The target is a C-type lectin domain-containing protein from Mytilus, possibly a single domain of it.

Target sequence: MKYLILLPILCASCLPSEQLKRFVGSSDAGKTDPMLWMIINQLQASQTKITNLEHKVETKMSKLGEKLEAKISDLRDKDDKLNKKITDMEKKQMDNLGKQLSNFETKMRENSGKITDLKTDINLIKKYMKKNCNTGWKRFNNHCYMFRYDRLTWHQAKHECENNKAYLVKIETSAENRWISNEINFRARSSHGQIWIGLNDLVREGHFTWVGDNSSVGFSNWLSGEPNNHNGGEDCGAIQTNGRSTWNDNSCSHKTGYICEKHW

Starting nanobody, numbered sequentially along the chain: EVQLVESGGGLVQTGDSLRLSCAASGSISSDDIMAWFRQAPGKQRELVARVTSPDDIYYADFAKVRFTISRDTAKQTVYLQMSSLRPEDTAVYYCAVGGSDKEYWGQGTQVTVSS

Computed backbone of the complex, before any changes:
């Protein structure tokens, strides 16, 4: 009897409750030991508890599986939303940058057009800022010059300059002298040896002054040994031609070309 | 309207020769003056030579020995034959036509003489 109690306990999960009842029933035909029936009932109660526990565990595992699947789905949805936000942000930034570039290109074209217009205006202003002398007069610095090649005495030439509201030229600098020399050597015929300028000693013998303002000679370009007429008489100044830029004195009665000057 | 076109400028070496030509388009008189001027950097433009006729020619002192000006009236063309070129001859050379009431200038041709 002691070993029967242990055997069902050790094999309770291995033997059905019906097989256990046959074992006990075949050993005691007619009367069942009250102690044996008590043990059989306790084993069946334990088997029921195990079955119930198995169902509880299975249910809890199923619910945990459902909860995990729900969390995985939620994370996937969040990831998809985040990727969409990144893509939309990138597109918005690219579109905004594209608009800014287009606006910059438009402004560059407008500024290029304005620069072209300003260059045109500057050229017009340069044309108007170049003050010109009257027709027939040439400009050098702030003066106008008239070159004449009709043959007059110095006094006649002086009168012609005055009739044009000018005076016989006063040569004040080496630059002016060179400019004048280039013009007379370009225009004078070989027969012109000298061209009248404003120099004279008519007020004081041997002292040359400029007729326009009676000023003394500052810059001078006399030929070596000139002017030094100690013989007396009227002497007038001329600039030489034919490759010579020097000045010479001559009788004021000599007839040659002349140069008038007036303030611009 | 007269337009002047210079040609024959360029880069040459010291001692070389060069011939400049200037043709006038439009009518000019045989009595008009044809001339060559030059302008070196930072200097005033200076007359090199002028010609009206074979008997009426002027040369600047620096040009008298080394340069020859000539005119073909039929072609309305002026020439400048430059010989024994020196670095100081480096300049823009301008053709000009002058008369009583006219003055025309070309655009210039560069002559550069390397040492």
């Amino acid at each position: 009897m002691k070993y029967l109690i242990l055997l069902p306990i050790l094999c309770a999960s291995c033997l059905p409750s019906e097989q256990l009842k046959r074992f006990v029933g075949s050993s005691d035909a007619g009367k069942t030991d009250p102690m044996l029936w008590m043990i059989i009932n306790q084993l069946q109660a334990s088997q029921t508890k195990i079955t119930n526990l198995e169902h509880k565990v299975e249910t809890k595992m199923s619910k945990l599986g459902e909860k995990l699947e729900a969390k995985i789905s939620d994370l996937r949805d969040k990831d998809d939303k985040l990727n969409k936000k990144i893509t939309d942000m990138e597109k918005k930034q690219m579109d905004n940058l594209g608009k800014q570039l287009s606006n910059f290109e438009t402004k560059m074209r407008e500024n290029s057009g304005k620069i072209t217009d300003l260059k045109t205006d500057i050229n017009l202003i340069k044309k108007y800022m170049k003050k010109n002398c009257n027709t027939g007069w040439k400009r050098f610095n702030n003066h106008c010059y008239m070159f004449r090649y009709d043959r007059l005495t110095w006094h006649q030439a002086k009168h012609e300059c005055e009739n044009n509201k000018a005076y016989l030229v006063k040569i004040e600098t080496s630059a002016e002298n060179r400019w004048i020399s280039n013009e007379i050597n370009f225009r004078a015929r070989s027969s012109h040896g000298q061209i009248w300028i404003g120099l004279n000693d008519l007020v004081r013998e041997g002292h040359f002054t400029w007729v326009g303002d009676n000023s003394s000679v500052g810059f001078s370009n006399w030929l070596s040994g000139e002017p030094n007429n100690h013989n007396g008489g009227e002497d007038c100044g001329a600039i030489q031609t034919n490759g010579r830029s020097t000045w010479n004195d001559n009788s004021c009665s000599h007839k040659t070309g002349y140069i008038c000057e007036k303030h611009w | 309207e007269v337009q002047l076109v210079e040609s024959g400028g360029g880069l040459v070496q010291t001692g070389d020769s060069l011939r400049l030509s200037c043709a006038a388009s439009g009518s000019i008189s045989s009595d008009d003056i044809m001339a060559w001027f030059r302008q070196a950097p930072g200097k005033q433009r200076e007359l090199v030579a002028r010609v009206t006729s074979p008997d009426d020619i002027y040369y600047a002192d620096f040009a008298k020995v080394r340069f020859t000006i000539s005119r073909d009236t039929a072609k309305q063309t002026v020439y400048l034959q430059m010989s024994s070129l020196r670095p100081e001859d480096t300049a823009v050379y301008y053709c000009a036509v002058g008369g009583s009431d006219k003055e025309y200038w070309g655009q210039g041709t560069q002559v550069t003489v390397s040492s």

All structures and binding effects here are model predictions, and experiments might show something different.

## Design 1: positions 56 and 58

Mutating the binder's aspartate 56 to proline and tyrosine 58 to lysine, both in CDR2, was predicted to stabilize the complex. Asp56 had formed a salt bridge with target Arg189 and a hydrogen bond with Ser190, which proline only grazed. Tyr58 had lain against target Asn185, Asn242 and Gly243, whereas lysine hydrogen-bonded to the Thr241 backbone.

The binder's Ile33 and Asp55 now packed against target Arg189, and its Arg50 gained a hydrogen bond to the Phe186 backbone, perhaps outweighing the losses. Both mutations were carried forward.

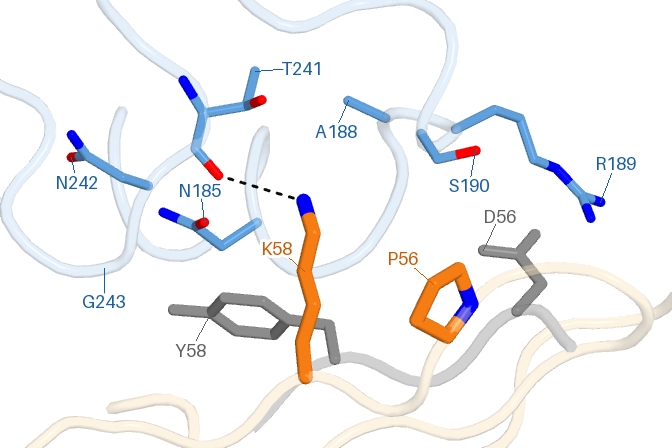
Aspartate 56 to proline and tyrosine 58 to lysine near target Asn185, Arg189, Ser190 and Thr241, with old side chains gray, new ones orange and target residues blue. These views use one predicted model apiece and draw its polar contacts as dashes; some don't hold up in repeat predictions, and the text doesn't count them.

## Design 2: positions 56 and 99

Proline 56 to lysine, with glycine 99 to glutamate in CDR3, was predicted to destabilize the complex greatly relative to the best design so far. No reliable pose emerged. Gly99 had hydrogen-bonded through its backbone to target Arg187. Lysine may have been repelled by target Arg189, but either mutation could have been responsible.

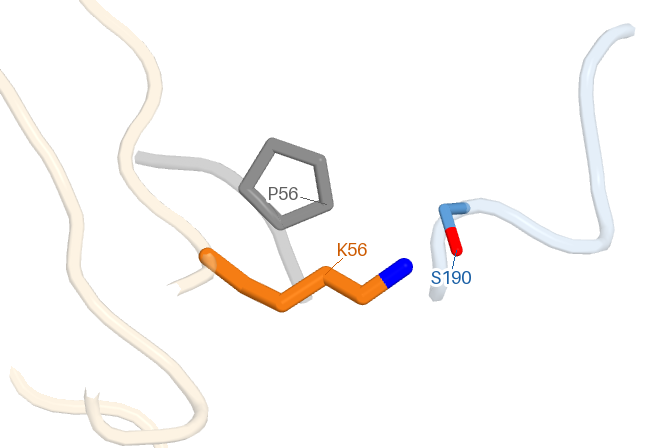
Proline 56 to lysine, overlaid on the earlier pose beside target Ser190.

## Design 3: positions 50 and 52

Changing arginine 50 to glycine and threonine 52 to asparagine brought a large predicted destabilization and left the binder's placement uncertain. Thr52 had hydrogen-bonded to target Arg189, and Arg50 to the backbone of target Phe186 and Ala188. Arginine suits exposed backbone carbonyls because it offers several donors at long reach, which glycine cannot replace.

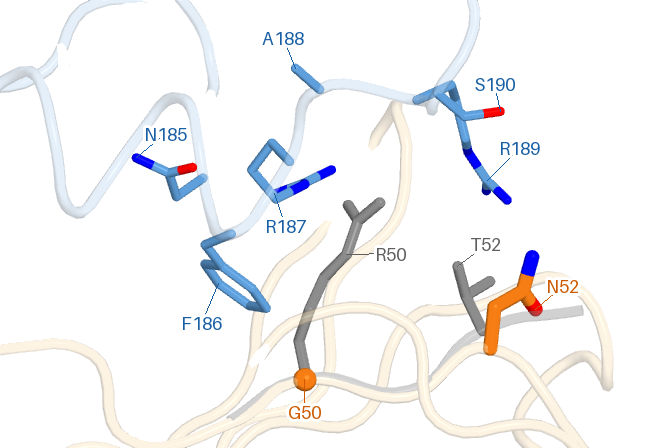
Arginine 50 to glycine and threonine 52 to asparagine, overlaid on the earlier pose near target Asn185 through Ser190.

## Design 4: positions 55 and 100

Aspartate 55 to threonine and serine 100 to asparagine were together predicted to destabilize the complex severely, with no dependable pose. Ser100 had only brushed target Arg187, while Asp55 had packed against target Arg189 and hydrogen-bonded to Ser190. Losing a carboxylate in that positive, polar setting seemed the likelier cause.

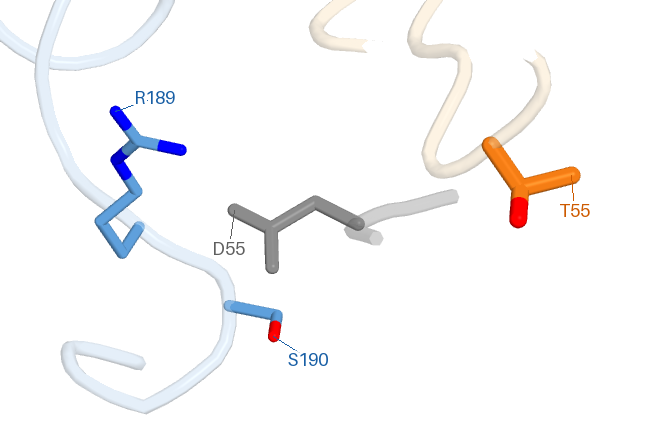
Aspartate 55 to threonine, overlaid on the earlier pose beside target Arg189 and Ser190.

## Design 5: positions 35 and 58

With alanine 35 to tryptophan and lysine 58 to asparagine, the predicted complex was far less stable and its geometry unresolved. Ala35, in CDR1, had sat against target Phe186, where a bulky indole probably lacked room. The shorter asparagine might also have missed the target's Thr241 backbone.

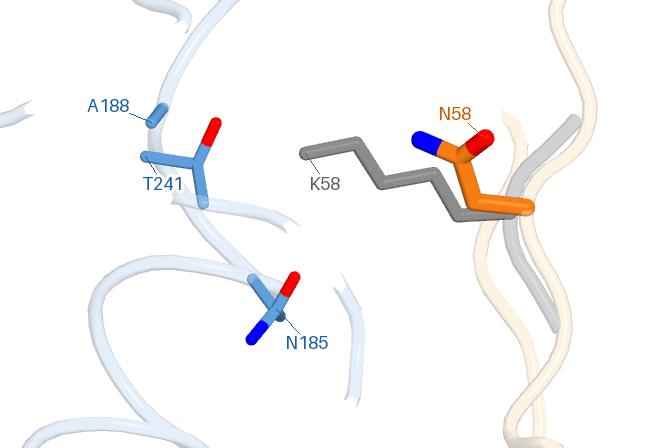
Lysine 58 to asparagine, overlaid on the earlier pose near target Asn185, Ala188 and Thr241.

## Design 6: positions 52 and 97

Threonine 52 to tyrosine, paired with valine 97 to phenylalanine, was predicted to destabilize the complex. Tyrosine kept the hydrogen bond to target Arg189 and added packing, but the binder's Asp31 lost its backbone hydrogen bond to that arginine, possibly through crowding. Phe97, like valine, scarcely reached target Phe186.

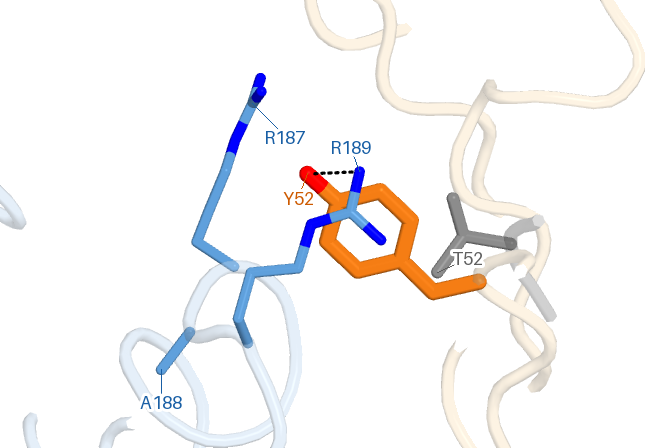
Threonine 52 to tyrosine beside target Arg187, Ala188 and Arg189.

## Design 7: positions 31 and 53

Strong destabilization was predicted for aspartate 31 to lysine with serine 53 to arginine, and the binder could not be placed reliably. Asp31 had bonded to target Arg189 through its backbone, and Ser53 had lightly touched the same residue. Two new positive charges around an arginine plausibly caused repulsion.

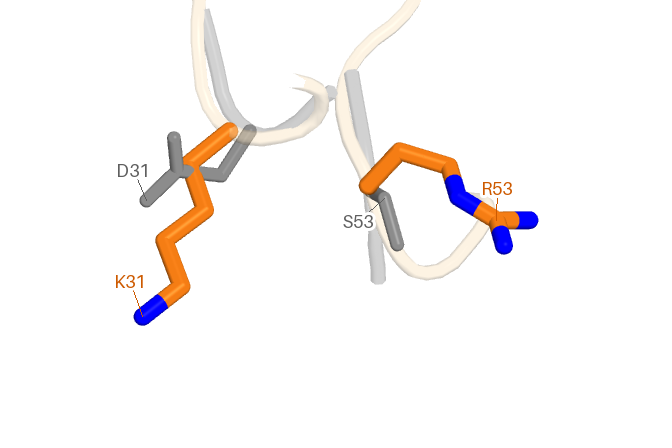
Aspartate 31 to lysine and serine 53 to arginine, overlaid on the earlier pose with no target residue close enough to draw.

## Design 8: positions 55 and 99

Combining aspartate 55 to phenylalanine with glycine 99 to glutamate was predicted to destabilize the complex heavily, leaving no trustworthy pose. A phenyl ring could not reproduce aspartate's hydrogen bonds to target Ser190. Glu99, however, had also appeared in Design 2, so the cause remained ambiguous.

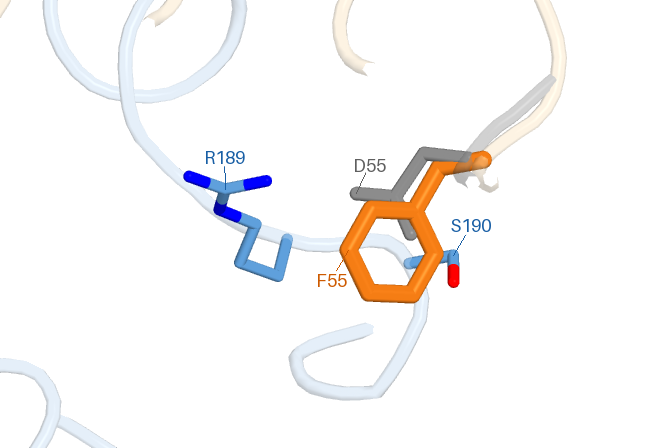
Aspartate 55 to phenylalanine, overlaid on the earlier pose beside target Arg189 and Ser190.

## Design 9: positions 50 and 55

Arginine 50 to methionine plus aspartate 55 to asparagine gave a much less stable predicted complex of uncertain structure. Both mutations roughly preserved shape while removing charge. Methionine lacked donors for the target backbone, and asparagine lacked the negative charge that complemented target Arg189, suggesting that shape alone was insufficient.

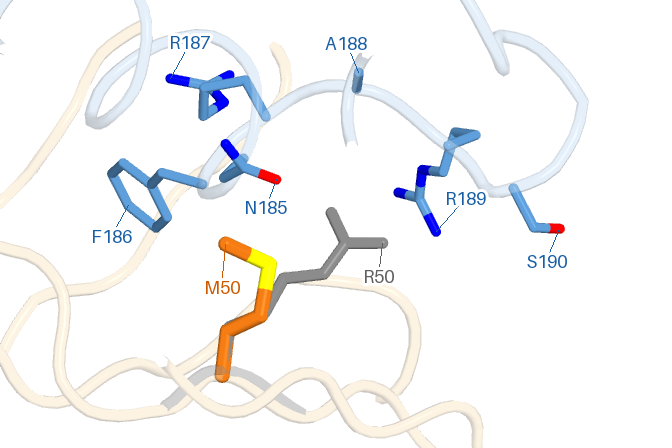
Arginine 50 to methionine, overlaid on the earlier pose near target Asn185 through Ser190.

## Design 10: positions 52 and 99

Mutating threonine 52 to alanine and glycine 99 to leucine was predicted to stabilize the complex. Position 52 gave up its hydrogen bond to target Arg189, position 99 lost its backbone bond to target Arg187, and both new residues made only glancing contact.

Meanwhile, binder Asp55 gained a salt bridge with target Arg189, although binder Arg50 now lay near that like charge and stopped packing on Phe186. The smaller alanine may have let Arg189 settle against the aspartate, but neither mutation was tested alone. Both joined Pro56 and Lys58 in the best design so far.

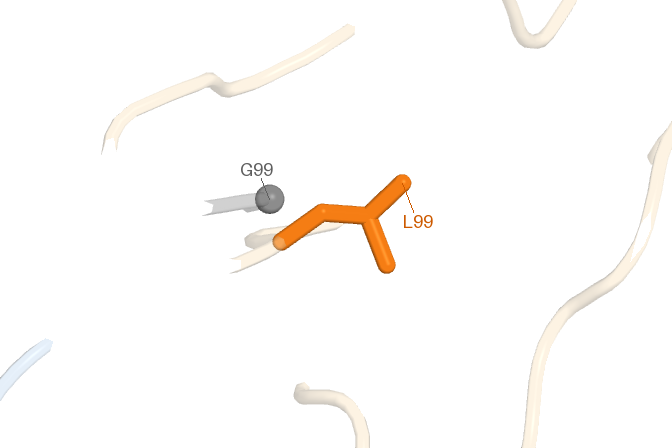
Glycine 99 to leucine, with no target residue close enough to draw.

## Design 11: positions 33 and 58

Isoleucine 33 to valine and lysine 58 to serine were predicted to destabilize the complex substantially. Ile33 had packed against target Phe186, Arg187 and Arg189, but valine instead met Met129, outside that site. Ser58 made no consistent contact, whereas lysine had reached target Asn185 and Thr241. Shortening both side chains may have loosened the original fit.

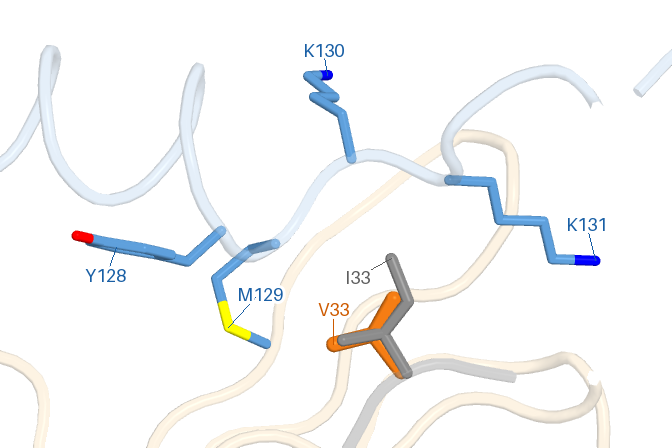
Isoleucine 33 to valine near target Tyr128, Met129, Lys130 and Lys131, with the old binder overlaid on the new pose.

## Design 12: positions 58 and 98

Predicted stability was essentially unchanged by lysine 58 to phenylalanine with glycine 98 to alanine. Phenylalanine exchanged the hydrogen bond to target Thr241 for packing on Asn242 and Gly243, keeping contact with Asn185. Alanine packed against target Phe186 and Arg187, which glycine had hardly reached. Gains and losses apparently balanced, and neither mutation was kept.

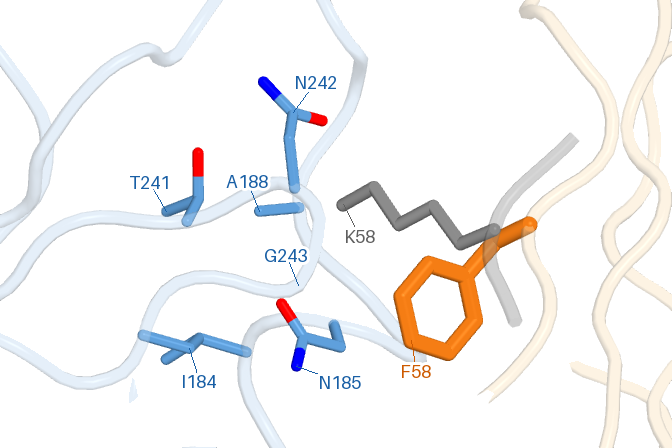
Lysine 58 to phenylalanine near target Asn185, Thr241, Asn242 and Gly243.

## Design 13: positions 33 and 97

The pairing of isoleucine 33 to leucine with valine 97 to leucine was predicted to destabilize the complex. Leu33 still packed against target Arg187 and Arg189 but lost Phe186, while position 97 remained marginal. Binder Arg50 regained packing on target Phe186 but lost a hydrogen bond to the Asn185 backbone. Isoleucine's branching probably fitted this surface better.

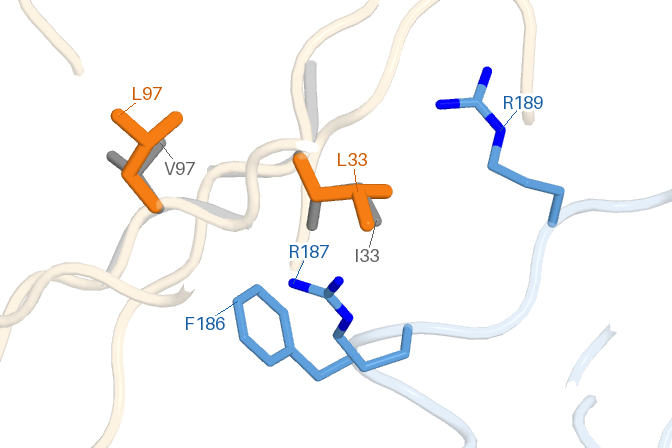
Isoleucine 33 to leucine and valine 97 to leucine near target Phe186, Arg187 and Arg189.

## Design 14: positions 31 and 33

For aspartate 31 to serine with isoleucine 33 to leucine, the prediction was marked destabilization without a credible pose. Serine could in principle have kept the backbone bond to target Arg189. Removing a negative charge near that arginine may nevertheless have compounded a poorer fit at position 33.

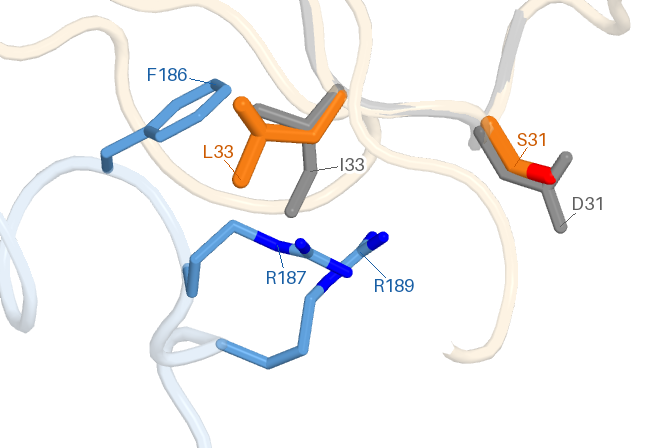
Aspartate 31 to serine and isoleucine 33 to leucine, overlaid on the earlier pose near target Phe186, Arg187 and Arg189.

## Design 15: positions 52 and 58

Alanine 52 to glutamate and lysine 58 to glutamine were predicted to destabilize the complex sharply. The binder adopted a different pose, with Glu52 against target Trp264 and Gln58 against target Tyr128. Their predecessors had contacted target Arg189 and Thr241, respectively. The new contacts did not explain why the original pose was abandoned.

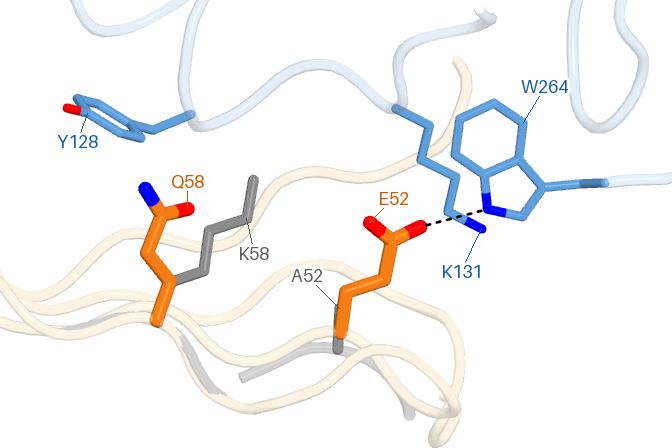
Alanine 52 to glutamate and lysine 58 to glutamine near target Tyr128, Lys131 and Trp264, with the old binder overlaid on the new pose.

## What the predictions favored

Design 10 was the best overall, with a confidently modelled interface and far greater predicted stability than the starting complex. It carried Ala52, Pro56, Lys58 and Leu99.

Final sequence: EVQLVESGGGLVQTGDSLRLSCAASGSISSDDIMAWFRQAPGKQRELVARVASPDPIKYADFAKVRFTISRDTAKQTVYLQMSSLRPEDTAVYYCAVGLSDKEYWGQGTQVTVSS

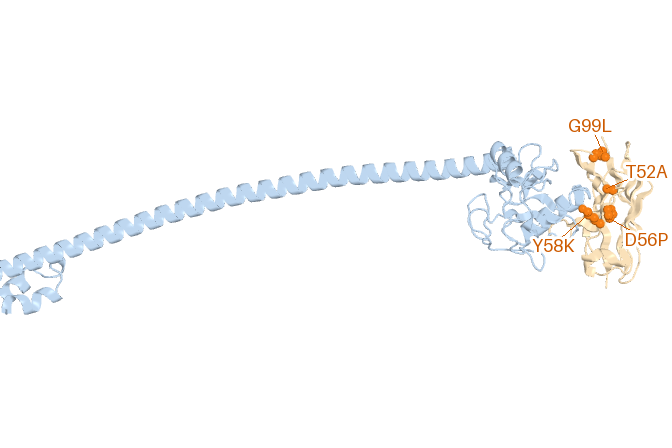
The final complex, with the target pale blue, the binder pale orange and side chains that differ from the start as orange spheres.

The interface centered on the target's helix end and loop, from Asn182 to Ser190. Around target Phe186, the predictions favored a hydrophobic cradle of binder Ile33, a small Ala35 and Phe37. They favored Arg50 as a donor to the target backbone, an acidic Asp55 beside target Arg189 and Ser190, and a small residue at binder position 52. Position 58 accommodated a long lysine or an aromatic ring against target Asn185. Binder Glu103's salt bridges to target Lys138 and Arg187, and backbone bonds from binder Arg45 and Leu47 to target Asn182, were present in both the starting and final models, though those positions were never mutated.

Since mutations came in pairs, individual preferences remained inferences. The predictions argued against adding positive charge around target Arg189, adding bulk at binder positions 35, 52 or 97, placing glutamate at 99 or shorter polar residues at 58, and replacing Asp31, Ile33, Arg50 or Asp55.